Nanobody substitutions against 5-formyltetrahydrofolate cyclo-ligase

Target, the Pseudomonadota enzyme: MKPDNKKELLRKEMKKKRSSLDNAARNEKSRKIIETLCRTKEFEQSNTVFCYVSYMDEVETNLVINHILRNNLKLYVPKIINNEEMIAIRLSNLSDLEPDKIGILTPKTGEILLEPIDVVITPGLGFTRKCERLGYGRGYYDRWFSKNSVKTKIGVAFEIQITDNLPVEKTDVPMDMLITEKNTINMQ

Starting nanobody: QVQLQESGGGLVQAGGSLRLSCAASGTILRVNKMGWYRQAPGKERELVAGILDSGVTSYADSVKGRFTISRDNAKNTVYLQMNSLKPEDTAVYYCAVFVLLRGSRGRVAFYWGQGTQVTVSS

Computed backbone of the complex, before any changes:
Amino acid sequence: MKPDNKKELLRKEMKKKRSSLDNAARNEKSRKIIETLCRTKEFEQSNTVFCYVSYMDEVETNLVINHILRNNLKLYVPKIINNEEMIAIRLSNLSDLEPDKIGILTPKTGEILLEPIDVVITPGLGFTRKCERLGYGRGYYDRWFSKNSVKTKIGVAFEIQITDNLPVEKTDVPMDMLITEKNTINMQ
Amino acid sequence: QVQLQESGGGLVQAGGSLRLSCAASGTILRVNKMGWYRQAPGKERELVAGILDSGVTSYADSVKGRFTISRDNAKNTVYLQMNSLKPEDTAVYYCAVFVLLRGSRGRVAFYWGQGTQVTVSS
């Protein structure tokens, strides 16, 4: 079976697992993940953060985004500008967020990222205990990592998104650490 | 190793123009992003303009319509055309460059220029 076919089957499985969490469970588990994230040395020492704005079944990022803005850290959020390119764009005020064509909140305009990033908070459908990441299939984060200077790549996921096996391609970028509501895993 | 050569600064009267340039040389496989920051006395360094390898540009609100960023990929050089200069534009301007280093297995490095003074007199 080709790696792309194995990945698509695994994506379907992981989407089903993630959607099985009800809103209360997602909220509670997300809160635990974000609390753990904010206590890491890597995040405590950070001044610049690239963080996704959570959508649907993802680990919810509103608490960490609010924390970053309240503490006057620099926050960048994703913006999809075409089928192949995601950029990081500065977010200084929550009021600047507007839904894009598929409903993901992002600013219409803002400063593009032109500095190293201390921490990237990274979503995904599945992760391994080796910090390998299965994305949504478009390669936005892997390509973005190939163009940017990042100190620490942190994957956030619910424990049910951890899998033992993931087909890995040479262009796939692993995380430096992975945080779930139950565990913190550093890449070996 | 990467070296940045900045040029084009100086003293100019309000309303005048200057063109900054910054050329990257060294063990470069590819230059990804390029741009300019500035720092006025007693203030924090701020982004002035940036340009991605895709051609996407970004400008600070204070310079929109007056400054134009461009790049020459064959020379690994970024330019900032500064028109209608104001005394408020007085600052040290720093080139900022993201580089894929030759032999780096895909590692991207970030470099600052040494800075060039721009002084706009009234």

The site comprised target loop T109 to P116, helix residues S146 and K147, the following N148 and S149, and strand residues including E85 and I87. Nothing was measured: the complexes were predicted, and effects on binding were inferred from their computed interfaces.

Each variant was compared with the template, the best design up to that point. Numbering is sequential along each chain rather than by an antibody scheme. Substituted residues are always the binder's, and their contact partners the target's.

1. G35->F/V108->W enlarged a CDR1 glycine grazing L114 and a CDR3 valine resting against K147 and N148. The predicted effect was strongly negative, and no reliable pose emerged. One or both rings may have lacked room.

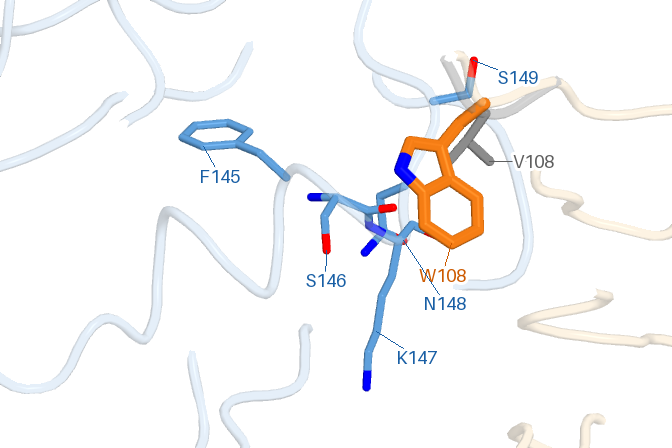
V108->W overlaid on the template's pose, with the old side chain gray, the new one orange and target F145 to S149 blue. In every panel, a dashed line is a polar contact in that particular model; the text follows the consensus of the predictions, so the two can differ.

2. D53->S/S58->L replaced, in CDR2, the salt-bridge partner of K147 and a serine that lay against I112 and hydrogen-bonded to its backbone. The predicted effect was sharply negative. The binder could not be placed confidently, plausibly because neither new side chain could reproduce the old polar interaction.

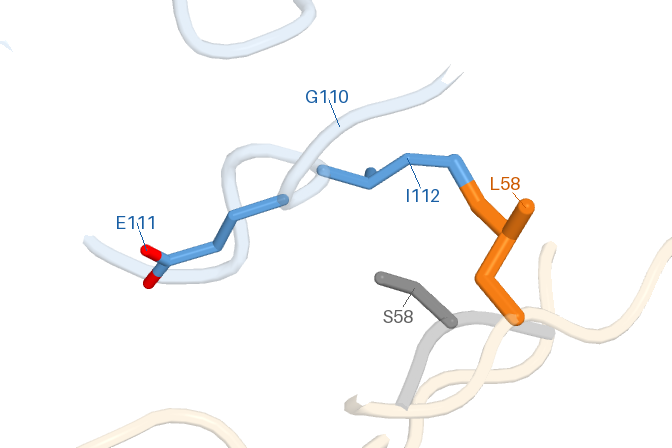
S58->L beside target G110, E111 and I112.

3. N32->R/G35->S/S58->A changed a CDR1 asparagine against K147, the glycine near L114 and the serine bonded to I112. Together they had a large negative predicted effect. R32 hydrogen-bonded to the S146 backbone, but A58 only brushed L114, and binder framework residues Y37 and L47 lost packing on L114 and E111, respectively. Removing the S58 hydroxyl may have loosened this side.

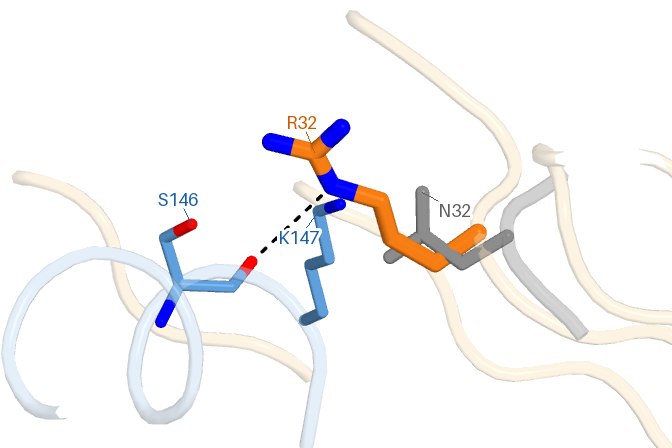
N32->R with target S146 and K147.

4. N32->H/G50->R/L52->F altered the asparagine on K147, a CDR2 glycine skimming I112 and L114, and a leucine against I112. The predicted effect was strongly negative, leaving the pose uncertain. Arginine probably fitted poorly so close to hydrophobic side chains, though it was not tested alone.

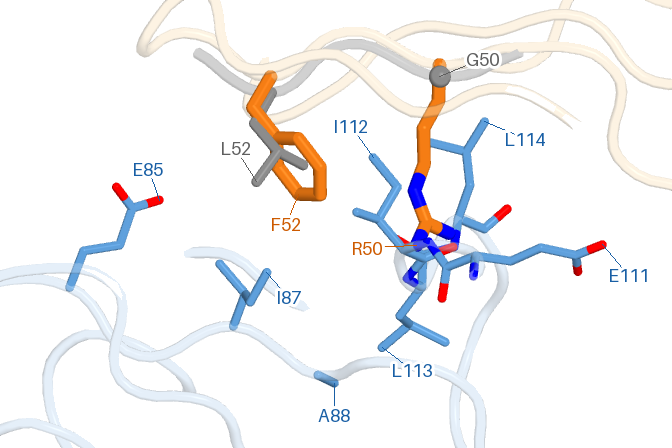
L52->F/G50->R on the template's pose, near target I87, I112 and L114.

5. L52->F/D53->Y/G106->P replaced the leucine on I112, the aspartate paired with K147 and a CDR3 glycine without a steady contact. A large negative predicted effect followed, with no dependable pose. Aromatic bulk, the missing charge or a stiffened loop could each have contributed.

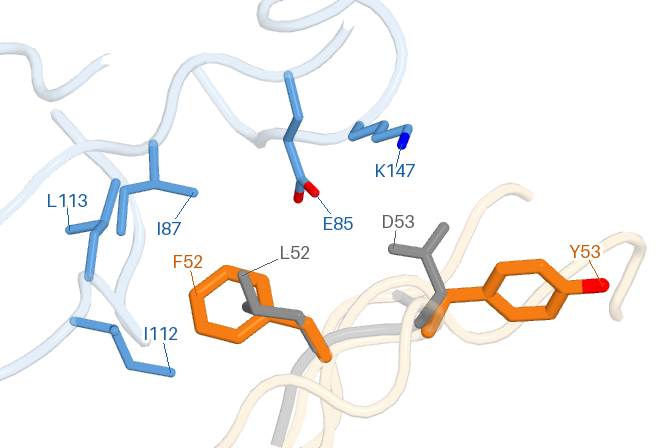
L52->F/D53->Y on the template's pose, near target E85, I112 and K147.

6. V108->L/F110->Y changed the valine on K147 and N148 and a CDR3 ring lying against E115 and P116. Although both were conservative, the predicted effect was strongly negative. Both positions kept their partners and Y110 added L114, but binder Y37 lost its hydrogen bond to the L114 backbone, and binder F98 left L114 and E115. The larger pair may have displaced its neighbors.

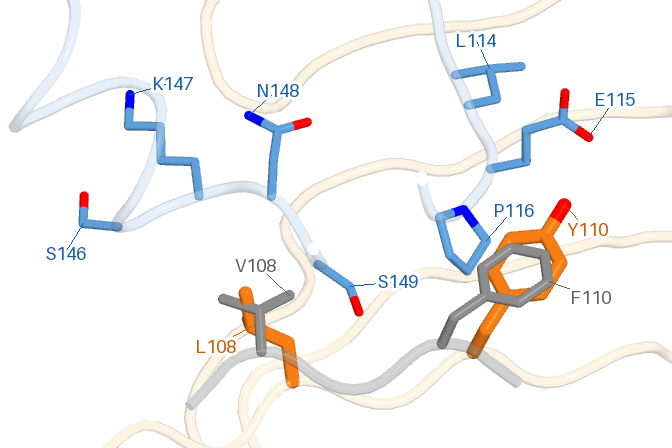
V108->L/F110->Y with target L114 to P116 and S146 to S149.

7. N32->L/F110->Y replaced the asparagine against K147 and the phenylalanine on E115 and P116. The predicted effect was positive, and this variant became the template. Both positions retained their contacts, binder F98 gained P116, and binder D53 no longer sat near the like-charged target E85. Leucine may have suited the aliphatic stem of K147. Since variant 6 also carried Y110, the difference between them lay at positions 32 and 108.

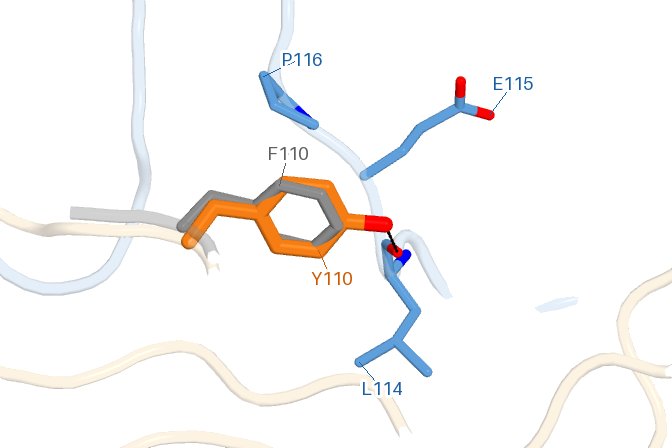
F110->Y beside target L114, E115 and P116.

8. L32->M/F98->R/V108->Q exchanged the leucine on K147, a CDR3 ring covering L114 to P116, and the valine along K147 to S149. The predicted effect was heavily negative. R98 hydrogen-bonded to S149 and the K147 backbone, and Q108 to the S146 backbone, but M32 scarcely reached K147 and binder Y37 lost its hold on L114. The new bonds apparently did not repay the lost packing.

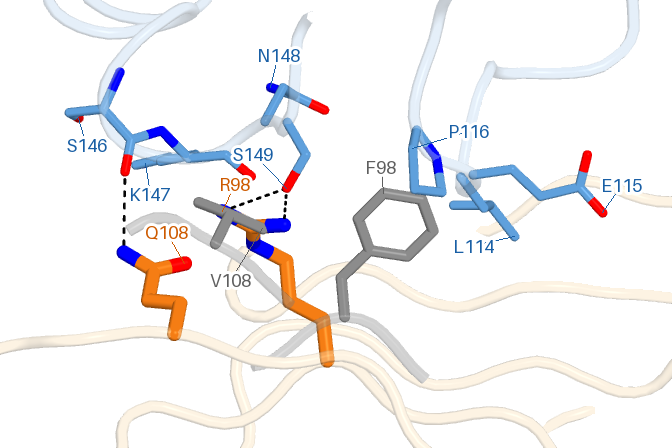
F98->R/V108->Q with target L114 to P116 and S146 to S149.

9. I51->V/L52->Y/D53->N changed consecutive CDR2 residues that respectively grazed I112, packed against I87 and I112, and paired with K147. The predicted effect was strongly negative, and the pose was unresolved. Tyrosine may have crowded the isoleucines, while asparagine could not form the salt bridge.

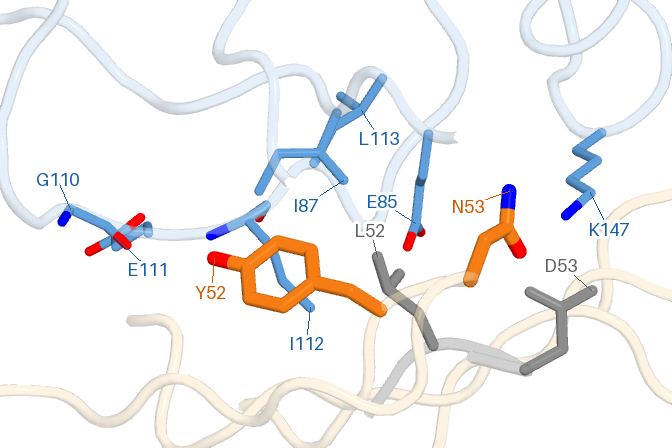
L52->Y/D53->N on the template's pose, near target I87, I112 and K147.

10. K33->Y/S54->K/V108->Y replaced a CDR1 lysine that lay on L114 and hydrogen-bonded to N148 and the L113 backbone, a CDR2 serine bonded to E85, and the valine along K147 to S149. Their predicted effect was large and negative. No trustworthy pose remained, perhaps because the tyrosines were too bulky.

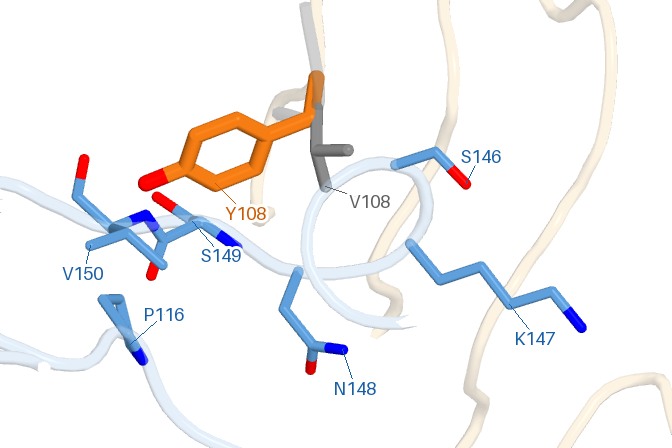
V108->Y on the template's pose, near target P116 and S146 to V150.

11. L52->Y/D53->N/F98->L altered the leucine on I87 and I112, the partner of K147 and the ring over L114 to P116. The predicted effect was sharply negative, without a settled pose. The CDR2 pair shared with variant 9 was a likely cause, leaving the role of L98 unclear.

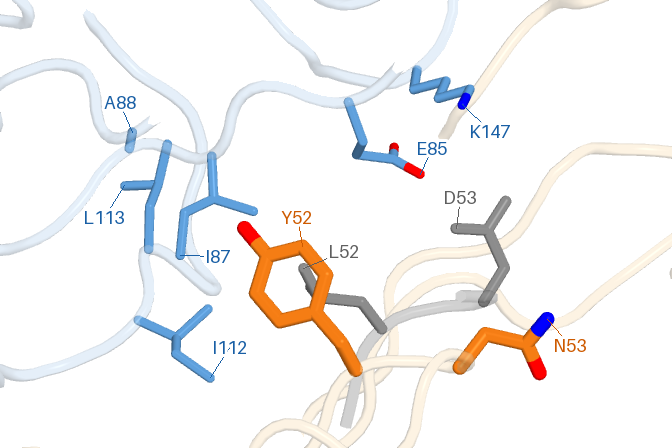
L52->Y/D53->N with target E85, I87, I112 and K147.

12. F98->K/L100->I replaced the ring on L114 to P116 and a CDR3 leucine just reaching S146. The predicted effect proved strongly negative, and the binder's placement was uncertain. The new lysine may have been repelled by binder K33, which already reached the same area.

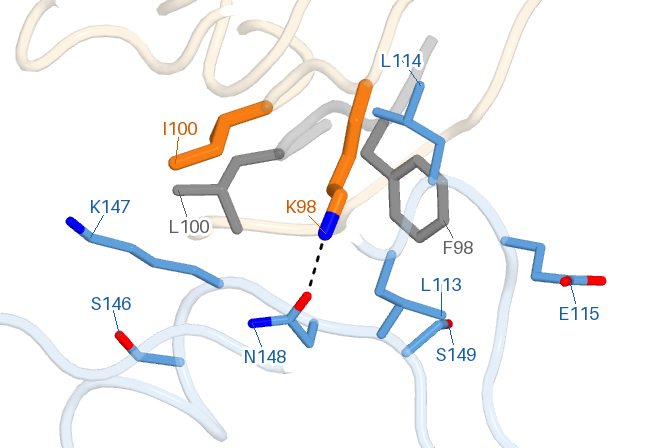
F98->K/L100->I with target L113 to E115 and S146 to S149.

13. L32->I/L100->R/Y110->K changed the leucines against K147 and near S146, and the tyrosine on E115 and P116. The predicted effect was roughly neutral, so the template stayed. I32 kept K147, R100 hydrogen-bonded to the S146 backbone, and K110 formed a salt bridge with E115. Binder Y37 traded its L114 contacts for a hydrogen bond to E115. Polar gains seemingly balanced lost packing.

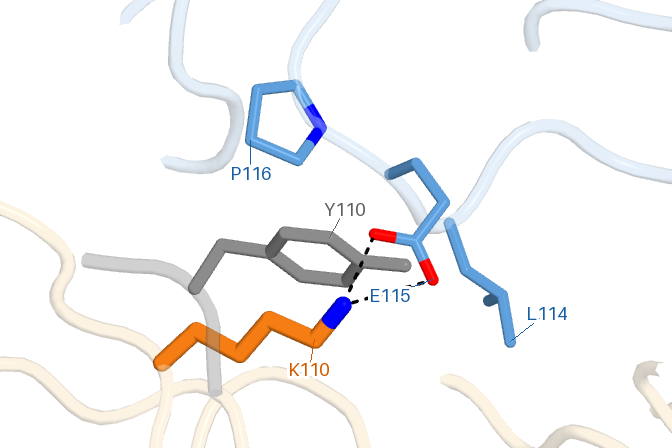
Y110->K beside target L114, E115 and P116.

14. K33->V/L52->R/V108->Q replaced the lysine bonded to L113 and N148, the leucine on I87 and I112, and the valine along K147 to S149. The result was a large negative predicted effect and no credible pose. Placing a charge against the isoleucines was one plausible cost.

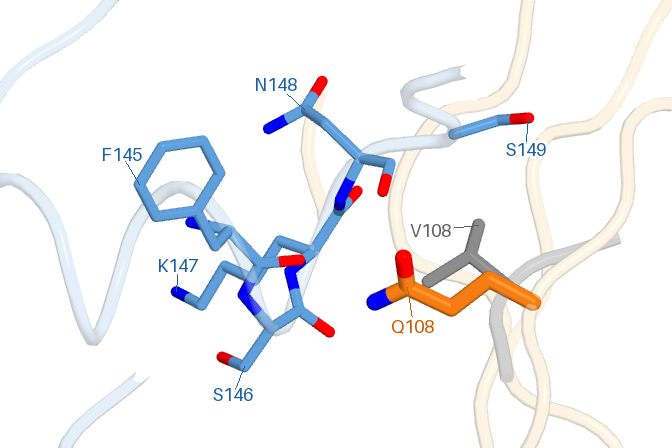
V108->Q on the template's pose, near target F145 to S149.

15. S54->D/F98->A/Y110->W changed the serine bonded to E85 and both rings facing the L114 to P116 stretch. The predicted effect was strongly negative. The pose shifted: W110 covered that stretch, but A98 had no stable contact, D54 sat near E85, and binder Y37 lost its backbone bond to L114. Acid repulsion and a gap at position 98 probably outweighed the larger ring.

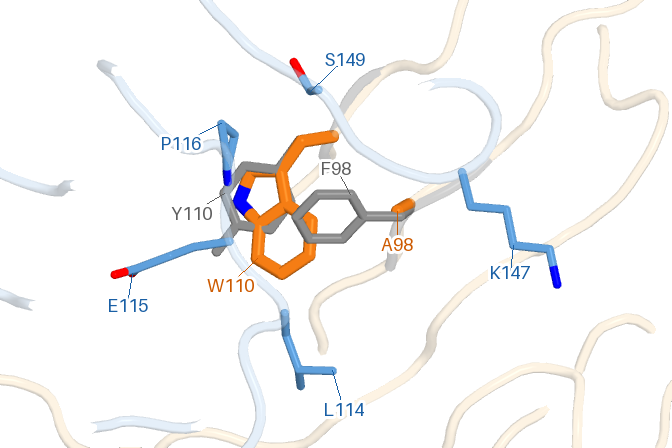
Y110->W/F98->A with target L114 to P116, K147 and S149.

16. G50->D/S58->M/V108->I altered the glycine near I112 and L114, the serine bonded to I112, and the valine along K147 to S149. The predicted effect was heavily negative, with no reliable pose. A carboxylate beside hydrophobic residues and the missing hydroxyl were plausible causes, as was extra bulk at position 108.

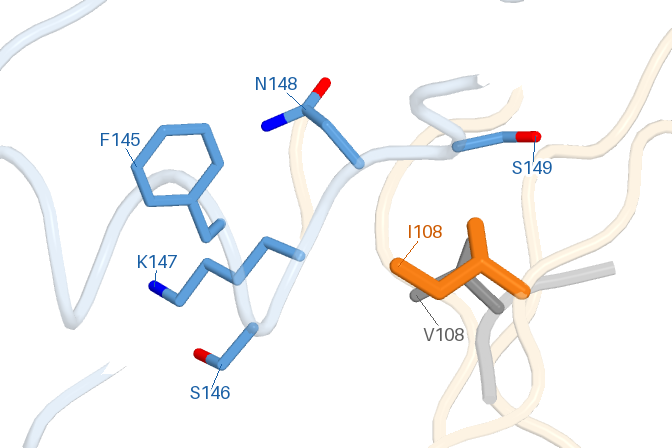
V108->I on the template's pose, near target F145 to S149.

17. K33->I/G35->R/Y110->E replaced the lysine bonded to L113 and N148, the glycine by L114 and the tyrosine on E115 and P116. These had a strongly negative predicted effect and left the pose undetermined. R35 may have crowded L114, and E110 may have repelled E115.

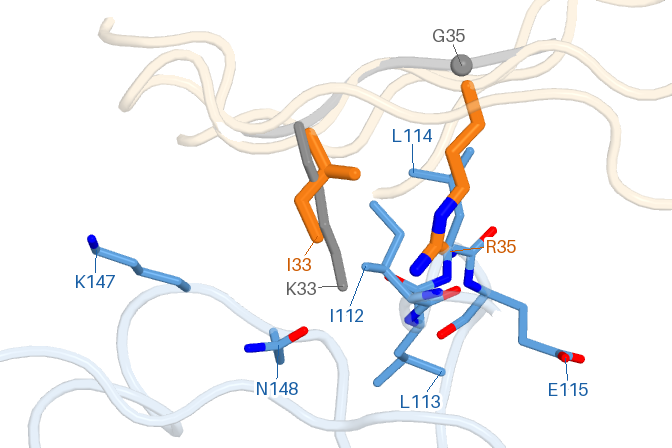
K33->I/G35->R on the template's pose, near target L113, L114 and N148.

18. V31->I/K33->A/F98->K changed a CDR1 valine without a steady contact, the lysine touching L113, L114 and N148, and the ring over L114 to P116. The predicted effect was strongly positive, and all three were kept. K98 hydrogen-bonded to N148 and the K147 backbone, while binder Y110 gained L114 packing and a hydrogen bond to the S149 backbone. A33 only grazed L114, binder Y37 lost its bond and binder L47 its packing there, and I31 made no contact that explained the gain. Compared with variant 12, removing K33 probably let K98 reach N148 without a competing positive charge, though no variant isolated this.

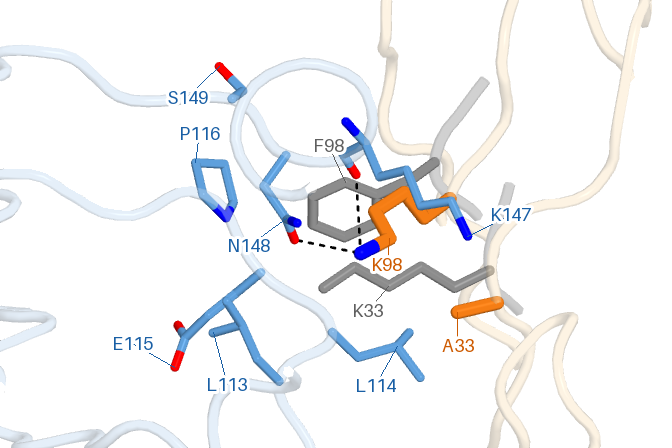
F98->K/K33->A with target L113 to P116 and K147 to S149.

Variant 18 was the best overall, carrying V31->I/N32->L/K33->A/F98->K/F110->Y, with a confidently modelled interface and a large positive predicted effect relative to the start.

Final sequence: QVQLQESGGGLVQAGGSLRLSCAASGTILRILAMGWYRQAPGKERELVAGILDSGVTSYADSVKGRFTISRDNAKNTVYLQMNSLKPEDTAVYYCAVKVLLRGSRGRVAYYWGQGTQVTVSS

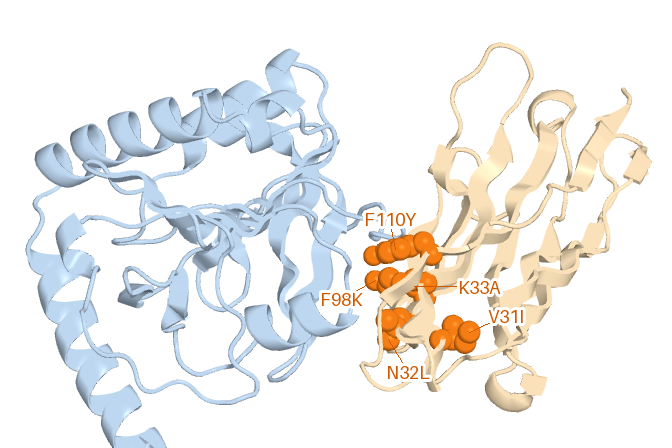
The final complex, with the target pale blue, the binder pale orange and side chains differing from the start as orange spheres.

Along the target loop, the predictions favored hydrophobic cover with a polar anchor: binder L52 on I87 and I112, Y37 on L114, L47 on E111, and the S58 hydroxyl on the I112 backbone. Binder Y110 suited L114 to P116 while also bonding to S149, and binder S54 offered E85 a neutral hydrogen-bond donor. Around target K147 and N148, they favored aliphatic L32 and V108, acidic D53, and lysine at 98 accompanied by alanine at 33. Like charges remained close between binder R30 and target K147, and between binder D53 and target E85.

The predictions disfavored variants that enlarged binder G35, G50 or V108, put aromatic or charged residues at 52, removed the D53 charge or S58 hydroxyl, charged position 54, or made 98 basic while keeping K33. Because every variant combined substitutions, these cautions rest on recurring patterns rather than isolated effects.